# Design review: an antibody Fv against a Bacillales zinc-ribbon protein

The target was a zinc-ribbon domain-containing protein from Bacillales, possibly just one domain of it.

Target sequence: MTQTNDKLTCIKCGFEPEYESAEFCMNCGYELDSNYCTNDHCMSRNNGERIPLPSYACFCDGCGSESTYYLDGFISPSNVDRN

Starting Fv, with each chain numbered sequentially: VH: QVQLVQSGAEVKKPGSSVKVSCKASGGSLINHTVSWVRQAPGQGLEWMGWILLFFGSTNYAQKFQGRVIITADESSNTAYMELNSLKSEDTAVYYCAKKDKPVTDSSGNQVNGGTYIWGQGTMVTVSS VL: DIVLTQTPLSLPVSLGDQASISCRSSQSLLDGGKTNNLHWYLQKPGQSPKLLIYKASNRASGVPDRFSGSGSGTDFTLKISRVEAEDLGVYFCSQRGPSRRLTFGAGTKLELK

Predicted starting complex, target first:
Amino acid sequence: MTQTNDKLTCIKCGFEPEYESAEFCMNCGYELDSNYCTNDHCMSRNNGERIPLPSYACFCDGCGSESTYYLDGFISPSNVDRN
Amino acid sequence: QVQLVQSGAEVKKPGSSVKVSCKASGGSLINHTVSWVRQAPGQGLEWMGWILLFFGSTNYAQKFQGRVIITADESSNTAYMELNSLKSEDTAVYYCAKKDKPVTDSSGNQVNGGTYIWGQGTMVTVSS
Amino acid sequence: DIVLTQTPLSLPVSLGDQASISCRSSQSLLDGGKTNNLHWYLQKPGQSPKLLIYKASNRASGVPDRFSGSGSGTDFTLKISRVEAEDLGVYFCSQRGPSRRLTFGAGTKLELK
């Protein structure tokens, strides 16, 4: 059905959209978004498109760069203790 | 149907600040991004930044970073854009905009994605 | 940020002419290999922008069929098959990129010769 991870879960309530083209969350009405790698160099491995990431990803698994969700403050790493 | 109504035109002196309001009716802004865009006379549109009302987070275009402050008041369903240290080149019509509600097609897909509802615009004139 | 480059910046026409406006993006606007997130607006003097074409090729409600959009990825075209007086104004492309950042083309002024 869908071919990407963009809009997998609502950033407000966590509900998963039923359709790839959904613009708003069916559960809470929040405007849906998509999560991407912020490194433009990664686009070369995805036919010039930005690399989509799961909604929970703070970093790109290919290059380690921050995700758009992390930089926008929607998510933060879990289960990490630095002191 | 949601409508965005902006505050009235303003005449400002260089070095001052302006704060433009954008009140929504017919629907709540809490679940939406409100973007601010300006257009100088005879020029194109410039995106200034946005606010996500629920999270309170903002994102500003680099050109305006340090001079623009975008805020919102959930209880009054109003977003605000404040531009500081005004110069004559800041003379423009300032618009607020939010994403329009989609329509679901017969296949269950939402359409009208990426489309926006625009406020009527607020003329800000900066002159000595 | 994604840069949208429109050509031409000014397009003088006679009524009844065909008009063609190009928008080129610095990055692909194709999402999921399928949807092009490029939109076209018309702005008449003293008015807010009005949507003409969404997602590259879909006419907005009430838009005459003389308007058509085409293109994919980085290259997009708006065509008007027969220009009418009401079509005069400034046309611009727009897109909503990652982190909900909007960018716009500089605009194309469609004007009488």
């Amino acid at each position: 059905m869908t071919q990407t991870n963009d809009k997998l879960t609502c950033i407000k309530c966590g509900f998963e959209p039923e359709y790839e083209s959904a613009e708003f969350c069916m559960n809470c009405g929040y405007e849906l978004d998509s999560n991407y790698c912020t490194n433009d160099h990664c686009m070369s491995r995805n036919n010039g498109e930005r690399i989509p990431l799961p909604s929970y990803a703070c970093f790109c698994d290919g290059c380690g760069s921050e995700s758009t969700y992390y930089l926008d403050g929607f998510i933060s790493p879990s289960n990490v203790d630095r002191n | 149907q949601v409508q965005l109504v902006q505050s009235g035109a303003e005449v400002k002196k260089p070095g001052s600040s302006v704060k433009v309001s954008c009140k929504a009716s017919g629907g709540s802004l809490i679940n939406h991004t409100v973007s601010w865009v300006r257009q100088a006379p005879g020029q194109g549109l410039e995106w200034m930044g946005w606010i996500l009302l629920f999270f309170g987070s903002t994102n500003y275009a680099q050109k305006f970073q340090g001079r623009v402050i975008i805020t919102a008041d959930e209880s009054s369903n109003t977003a605000y854009m404040e531009l500081n240290s005004l110069k004559s080149e800041d003379t423009a019509v300032y618009y607020c905009a939010k994403k329009d509600k989609p329509v679901t097609d017969s296949s269950g897909n939402q359409v009208n994605g990426g489309t926006y509802i625009w406020g009527q615009g607020t003329m800000v004139t900066v002159s000595s | 940020d994604i840069v949208l480059t429109q050509t031409p910046l000014s397009l003088p026409v006679s009524l009844g002419d065909q008009a063609s406006i190009s928008c080129r993006s610095s990055q692909s606007l194709l999402d999921g290999g399928k949807t092009n997130n490029l939109h076209w607006y018309l702005q008449k003097p003293g008015q807010s922008p009005k949507l003409l074409i969404y997602k590259a090729s879909n006419r907005a409600s009430g838009v005459p069929d003389r308007f058509s959009g085409s293109g994919s990825g980085t290259d997009f075209t708006l065509k008007i098959s027969r220009v009418e007086a009401e079509d005069l104004g400034v046309y611009f492309c727009s897109q909503r990129g990652p982190s909900r950042r909007l960018t716009f083309g500089a605009g194309t002024k469609l004007e009488l010769k």

The site lay mostly in loops. The heavy chain met target I11, K12, E23, F24, C28 to E31 and F74, while the light chain reached E23, E31, D33, Y36, M43, E49, R50 and D72. All structures and binding effects here were computed, and none was tested by experiment.

## Trial 1

Binding, given light G33R + R100K, was predicted to drop. Light G33 had made a backbone hydrogen bond to target E49, and light R100 had formed salt bridges with target E31 and D33. The variant had no reliable pose to show which mutation mattered, and the starting Fv remained the working design.

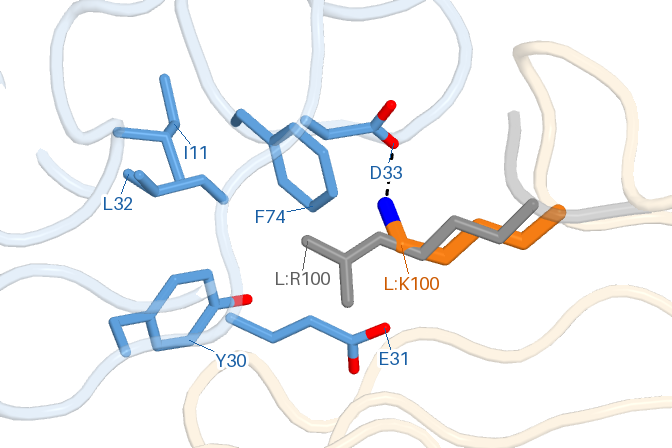
Light R100K near target E31 and D33, with the old side chain gray, the new one orange and target residues blue. These views use one predicted model apiece and draw its polar contacts as dashes; the text counts only contacts that most of the models share.

## Trial 2

Under heavy F55W + light R96K, predicted affinity went up sharply. In CDR-H2, W55 kept the phenylalanine's packing on target I11 and Y30, reached F74 and added a hydrogen bond to Y30. The larger ring, with its NH donor, plausibly suited this hydrophobic patch, although light positions 96 and 100 both lost their salt bridges to target E31. Both mutations were carried forward.

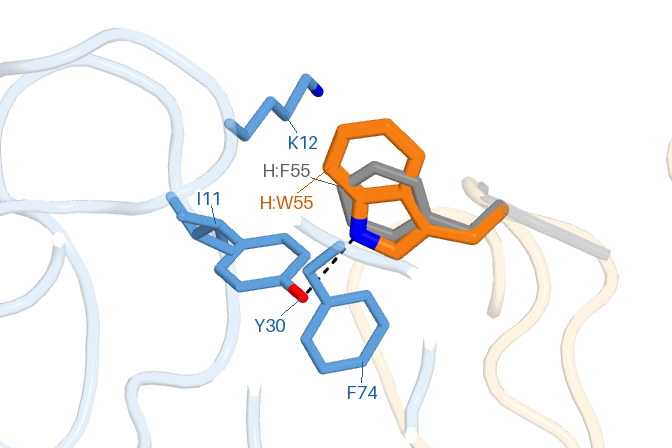
Heavy F55W beside target I11, Y30 and F74.

## Trial 3

Heavy L53Q + light G32D left the modelled hold on the target tighter. Neither leucine nor glutamine at heavy 53 made a lasting contact. Light D32 kept the backbone bond to target E49 but put a like charge near E20. The gain may have been indirect: heavy H32 now bonded to the target G29 backbone and touched E31, and heavy W50 met target D72. Both mutations were kept.

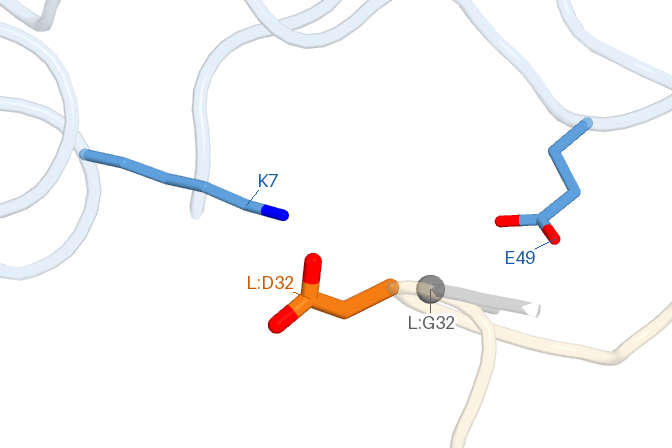
Light G32D with target K7 and E49.

## Trial 4

For heavy D100P + K101A + light R100K, we expected stronger binding than the working design's. Both CDR-H3 positions only grazed target F24, before and after. Light K100 kept the salt bridge to target D33 but gave up the arginine's bond to Y30 and its links to E31, including a salt bridge that had returned. Heavy S57 gained packing on target F74, heavy K99 on E31 and light D31 on R50. Proline may have stiffened the loop, but no mutation was isolated. All three were adopted.

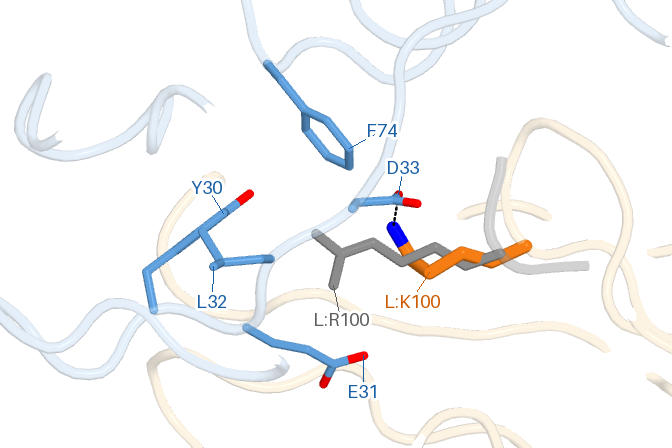
Light R100K beside target Y30, E31 and D33.

## Trial 5

Predicted binding, given heavy W55F + light K100R, dropped steeply. Heavy F55 still lay against target I11, Y30 and F74 but could not hydrogen-bond to Y30, and heavy S57 lost contact with F74. Light R100 regained a bond to the target E31 backbone, which apparently did not compensate. The trial 4 design was retained.

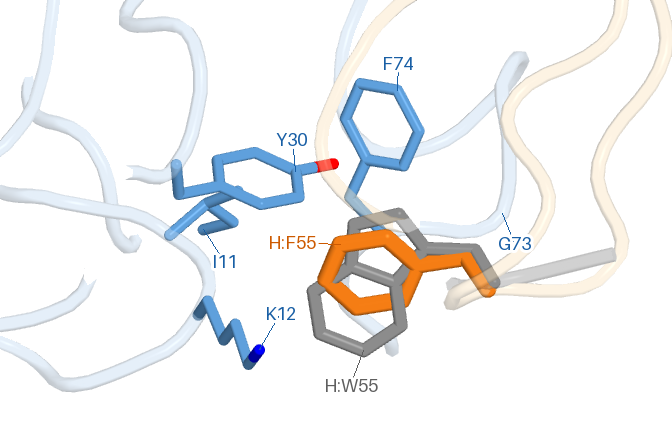
Heavy W55F among target I11, Y30 and F74.

## Trial 6

Under heavy F54Y + K99I + light D31M, computed affinity went far down. Heavy F54 had rested on target K12, heavy K99 had paired with target E23, and light D31 had bonded to target Y36. No dependable pose emerged. Swapping two charged partners for hydrophobic side chains was a plausible cause, and the variant was discarded.

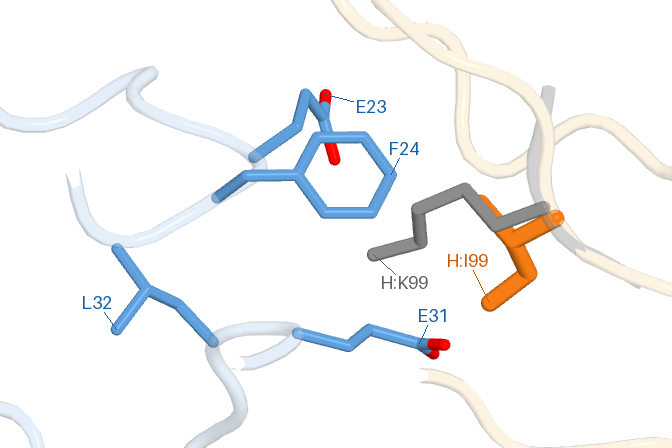
Heavy K99I laid onto the earlier pose, near target E23, F24 and E31.

## Trial 7

Heavy N31S + F54Y + light K34E left the predicted hold much looser. Heavy N31 in CDR-H1 had hydrogen-bonded to target K12 and the backbones of C28 and E31, and serine may have been too short to preserve that network. Light K34 had only brushed target E20, where glutamate risked repulsion. The pose was unresolved, and nothing was kept.

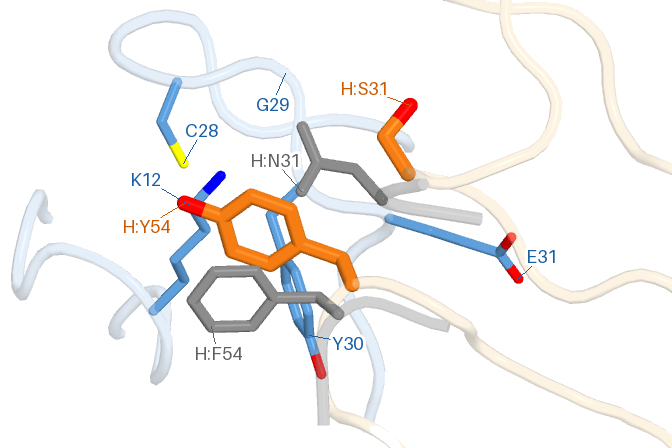
Heavy N31S + F54Y laid onto the earlier pose, near target K12, C28 and Y30.

## Trial 8

For heavy G114K + light G33N + G97R, we expected far weaker binding. Heavy G114 had no stable contact, light G33 had bonded to target E49, and light G97 had skimmed target R50. Replacing three glycines may have strained the loops, though the complex was too uncertain to tell. The working design stood.

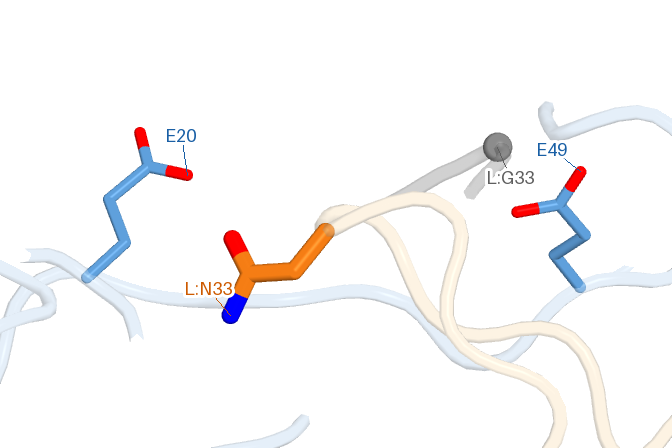
Light G33N laid onto the earlier pose, near target E20 and E49.

## Trial 9

Binding, given heavy T33D + G113S, was predicted to drop heavily. Heavy T33 had made a backbone bond to target E31, and heavy G113 had lain at the edge of target E23. No credible pose was found, but an aspartate beside E31 could have been repelled. Neither mutation was kept.

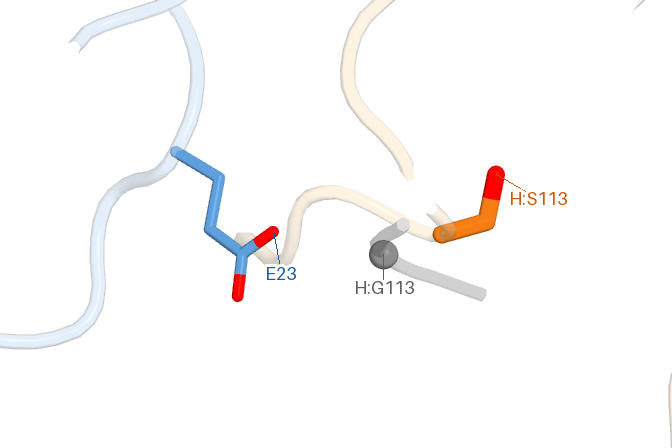
Heavy G113S near target E23.

## Trial 10

Under heavy F54Y + Q110R + light G33R, predicted affinity went down sharply, and the variant was dropped. Heavy Q110 had made no regular contact, while the other positions had met target K12 and E49. The binder could not be placed reliably. F54Y and G33R had each appeared in earlier losses, but never alone.

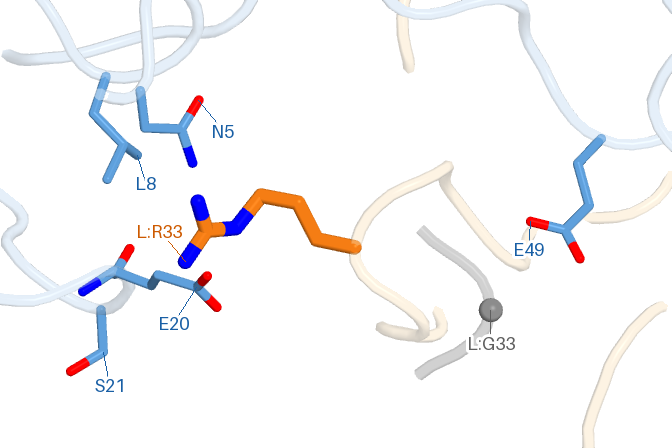
Light G33R laid onto the earlier pose, near target E20 and E49.

## Trial 11

Heavy W55F + P100D left the modelled hold far looser, so both were rejected. Position 100 still only grazed target F24. As in trial 5, phenylalanine kept its packing but lacked the bond to target Y30, and heavy S57 came off target F74. Heavy H32 also lost its bond to target G29. Repeating the loss with a different partner mutation strengthened the inference that tryptophan mattered.

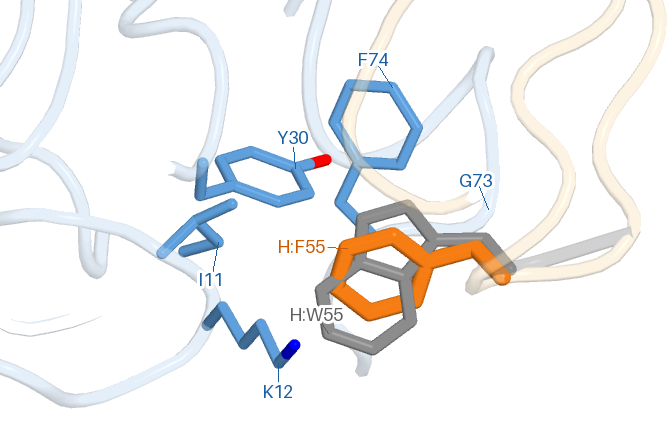
Heavy W55F beside target I11, Y30 and F74.

## Trial 12

For light L30W + G33K, we expected binding on par with the working design's. Light W30 lay against target E49 as leucine had, while light K33 traded the backbone bond to E49 for packing on E20. Light D31 lost target Y36 and R50, but light D32 picked up bonds to target S34 and Y36. CDR-L1 seemed able to rearrange, so glycine at 33 was not essential. The working design was unchanged.

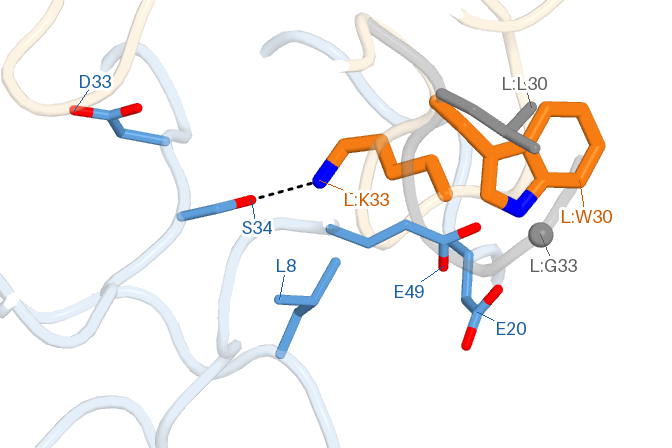
Light L30W + G33K near target E20 and E49, with the old binder laid onto the new pose.

## Trial 13

Computed binding, given heavy F54I + light S28G, fell steeply. Heavy F54 had packed against target K12, and branched isoleucine may have been a poor substitute for a flat ring there. Light S28 had only skirted target G48, E49 and R50. With no trustworthy pose, the cause stayed open, and the pair was set aside.

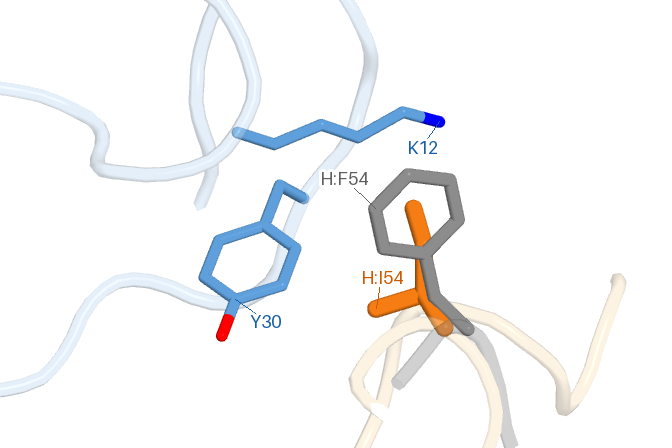
Heavy F54I laid onto the earlier pose, near target K12 and Y30.

## Trial 14

Under heavy K99H + light S28L, affinity was predicted to go far down. Heavy K99 had lain along target E23, F24 and E31, forming a salt bridge with E23. Histidine, shorter and mostly neutral, probably could not replace it, though the pose was undetermined and the peripheral light S28 had changed too. Neither was adopted.

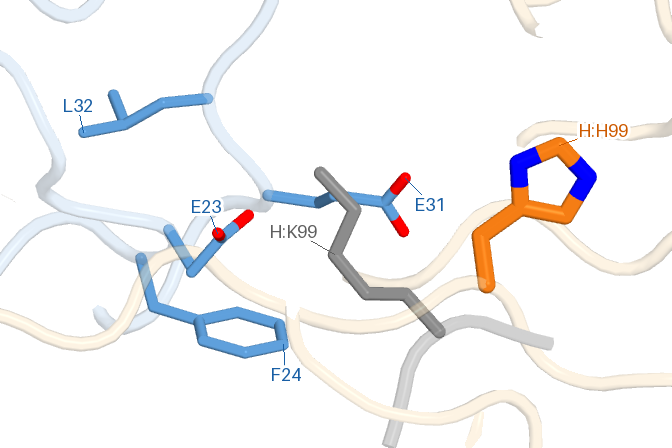
Heavy K99H laid onto the earlier pose, near target E23, F24 and E31.

## Trial 15

Heavy S57F + light Q27D left the predicted hold much looser. Heavy S57 had bonded to the target D72 backbone beside F74, and light Q27 had bonded to target D40 beside M43. Phenylalanine removed a hydroxyl, and aspartate risked repelling D40. Either could have contributed, but no clear pose formed, and both were discarded.

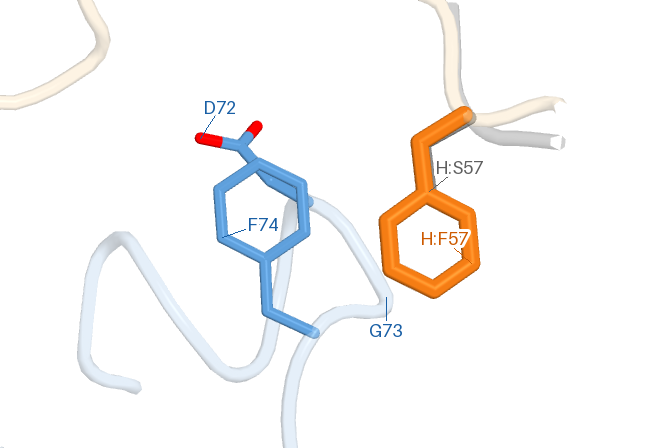
Heavy S57F laid onto the earlier pose, near target D72 and F74.

## Trial 16

For heavy S57T + light G97T, we expected far weaker binding, and the working design stayed. Threonine retained a hydroxyl at heavy 57, but its methyl may have crowded target D72 and F74. Light G97, only lightly touching target R50, may have mattered for CDR-L3 shape. The model gave no firm pose to separate these ideas.

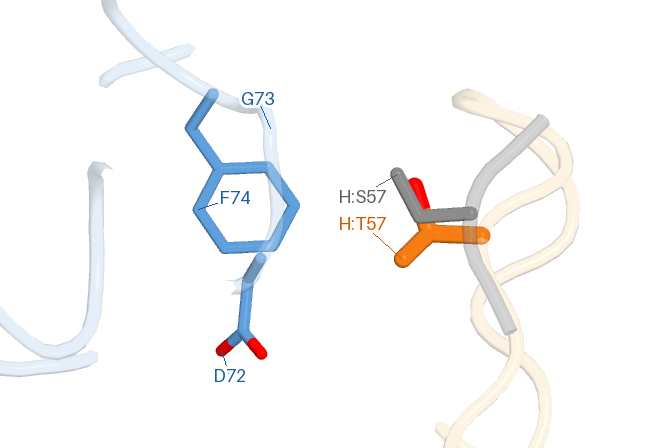
Heavy S57T near target D72, G73 and F74.

## Trial 17

Binding, given heavy N31L + light S99N, dropped sharply in the prediction. Leucine resembled asparagine in size but could not make its side-chain bonds to target K12 and C28. Light S99 had bonded to target D72 and rested on T68, where asparagine might have fitted less well. The pose was unreliable, and neither mutation was kept.

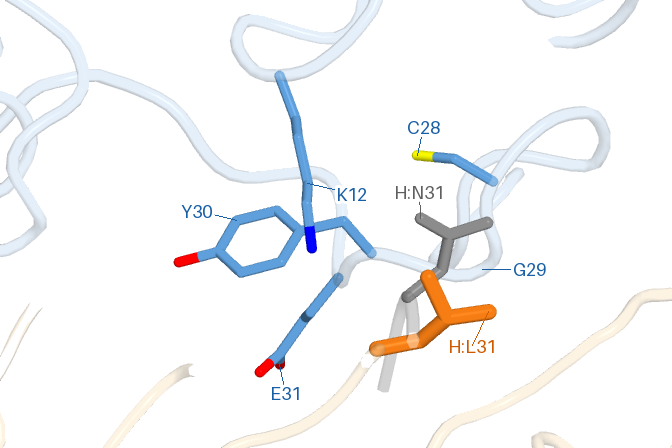
Heavy N31L near target K12, C28 and Y30.

## Trial 18

Under heavy N31Y + light S28L, modelled affinity went far down, and the pair was rejected. Tyrosine put a large ring where asparagine had bonded to target K12 and C28, while light S28 had been marginal. Again no convincing pose emerged. Smaller, hydrophobic and aromatic replacements of heavy N31 had all accompanied large losses, suggesting a need for its compact amide.

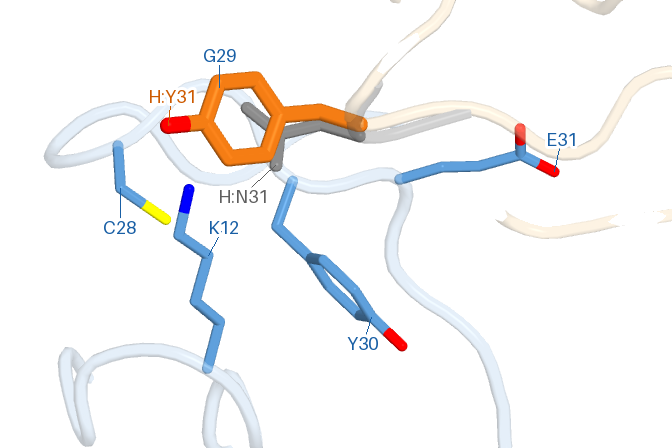
Heavy N31Y laid onto the earlier pose, near target K12, C28 and Y30.

## The final design and what the target wanted

The best design came from trial 4, carrying heavy L53Q + F55W + D100P + K101A and light G32D + R96K + R100K. It was predicted to bind far better than the start, with moderate confidence in its interface.

Final design: VH: QVQLVQSGAEVKKPGSSVKVSCKASGGSLINHTVSWVRQAPGQGLEWMGWILQFWGSTNYAQKFQGRVIITADESSNTAYMELNSLKSEDTAVYYCAKKPAPVTDSSGNQVNGGTYIWGQGTMVTVSS VL: DIVLTQTPLSLPVSLGDQASISCRSSQSLLDDGKTNNLHWYLQKPGQSPKLLIYKASNRASGVPDRFSGSGSGTDFTLKISRVEAEDLGVYFCSQKGPSKRLTFGAGTKLELK

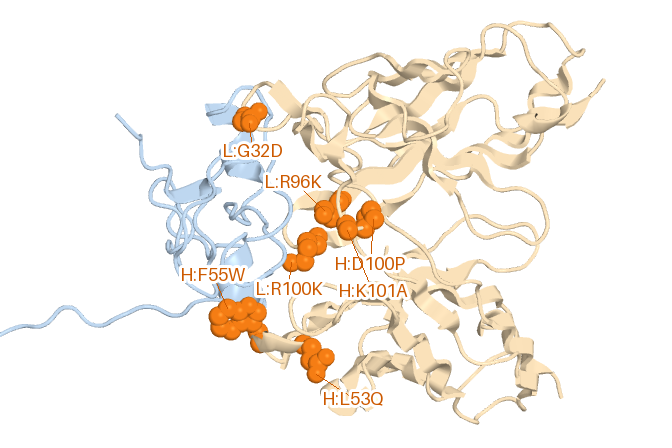
The final complex, with the target pale blue, the binder pale orange and side chains that differ from the start as orange spheres.

The predictions favored tryptophan at heavy 55, covering target I11, Y30 and F74 and hydrogen-bonding to Y30. They also favored a compact amide at heavy 31 for target K12 and C28, phenylalanine at heavy 54 against K12, serine at heavy 57 by D72, and lysine at heavy 99 for E23. On the light chain, the preferred design placed K100 at target D33, with neutral polar Q27 and S99 at target D40 and D72. Light 30 and 33 tolerated tryptophan and lysine together, without predicted gain.

The predictions argued against replacing those polar anchors with hydrophobic residues, adding acids at heavy 33 or light 27, and enlarging heavy 57 or light G97. Every trial combined mutations, so each preference remained an inference.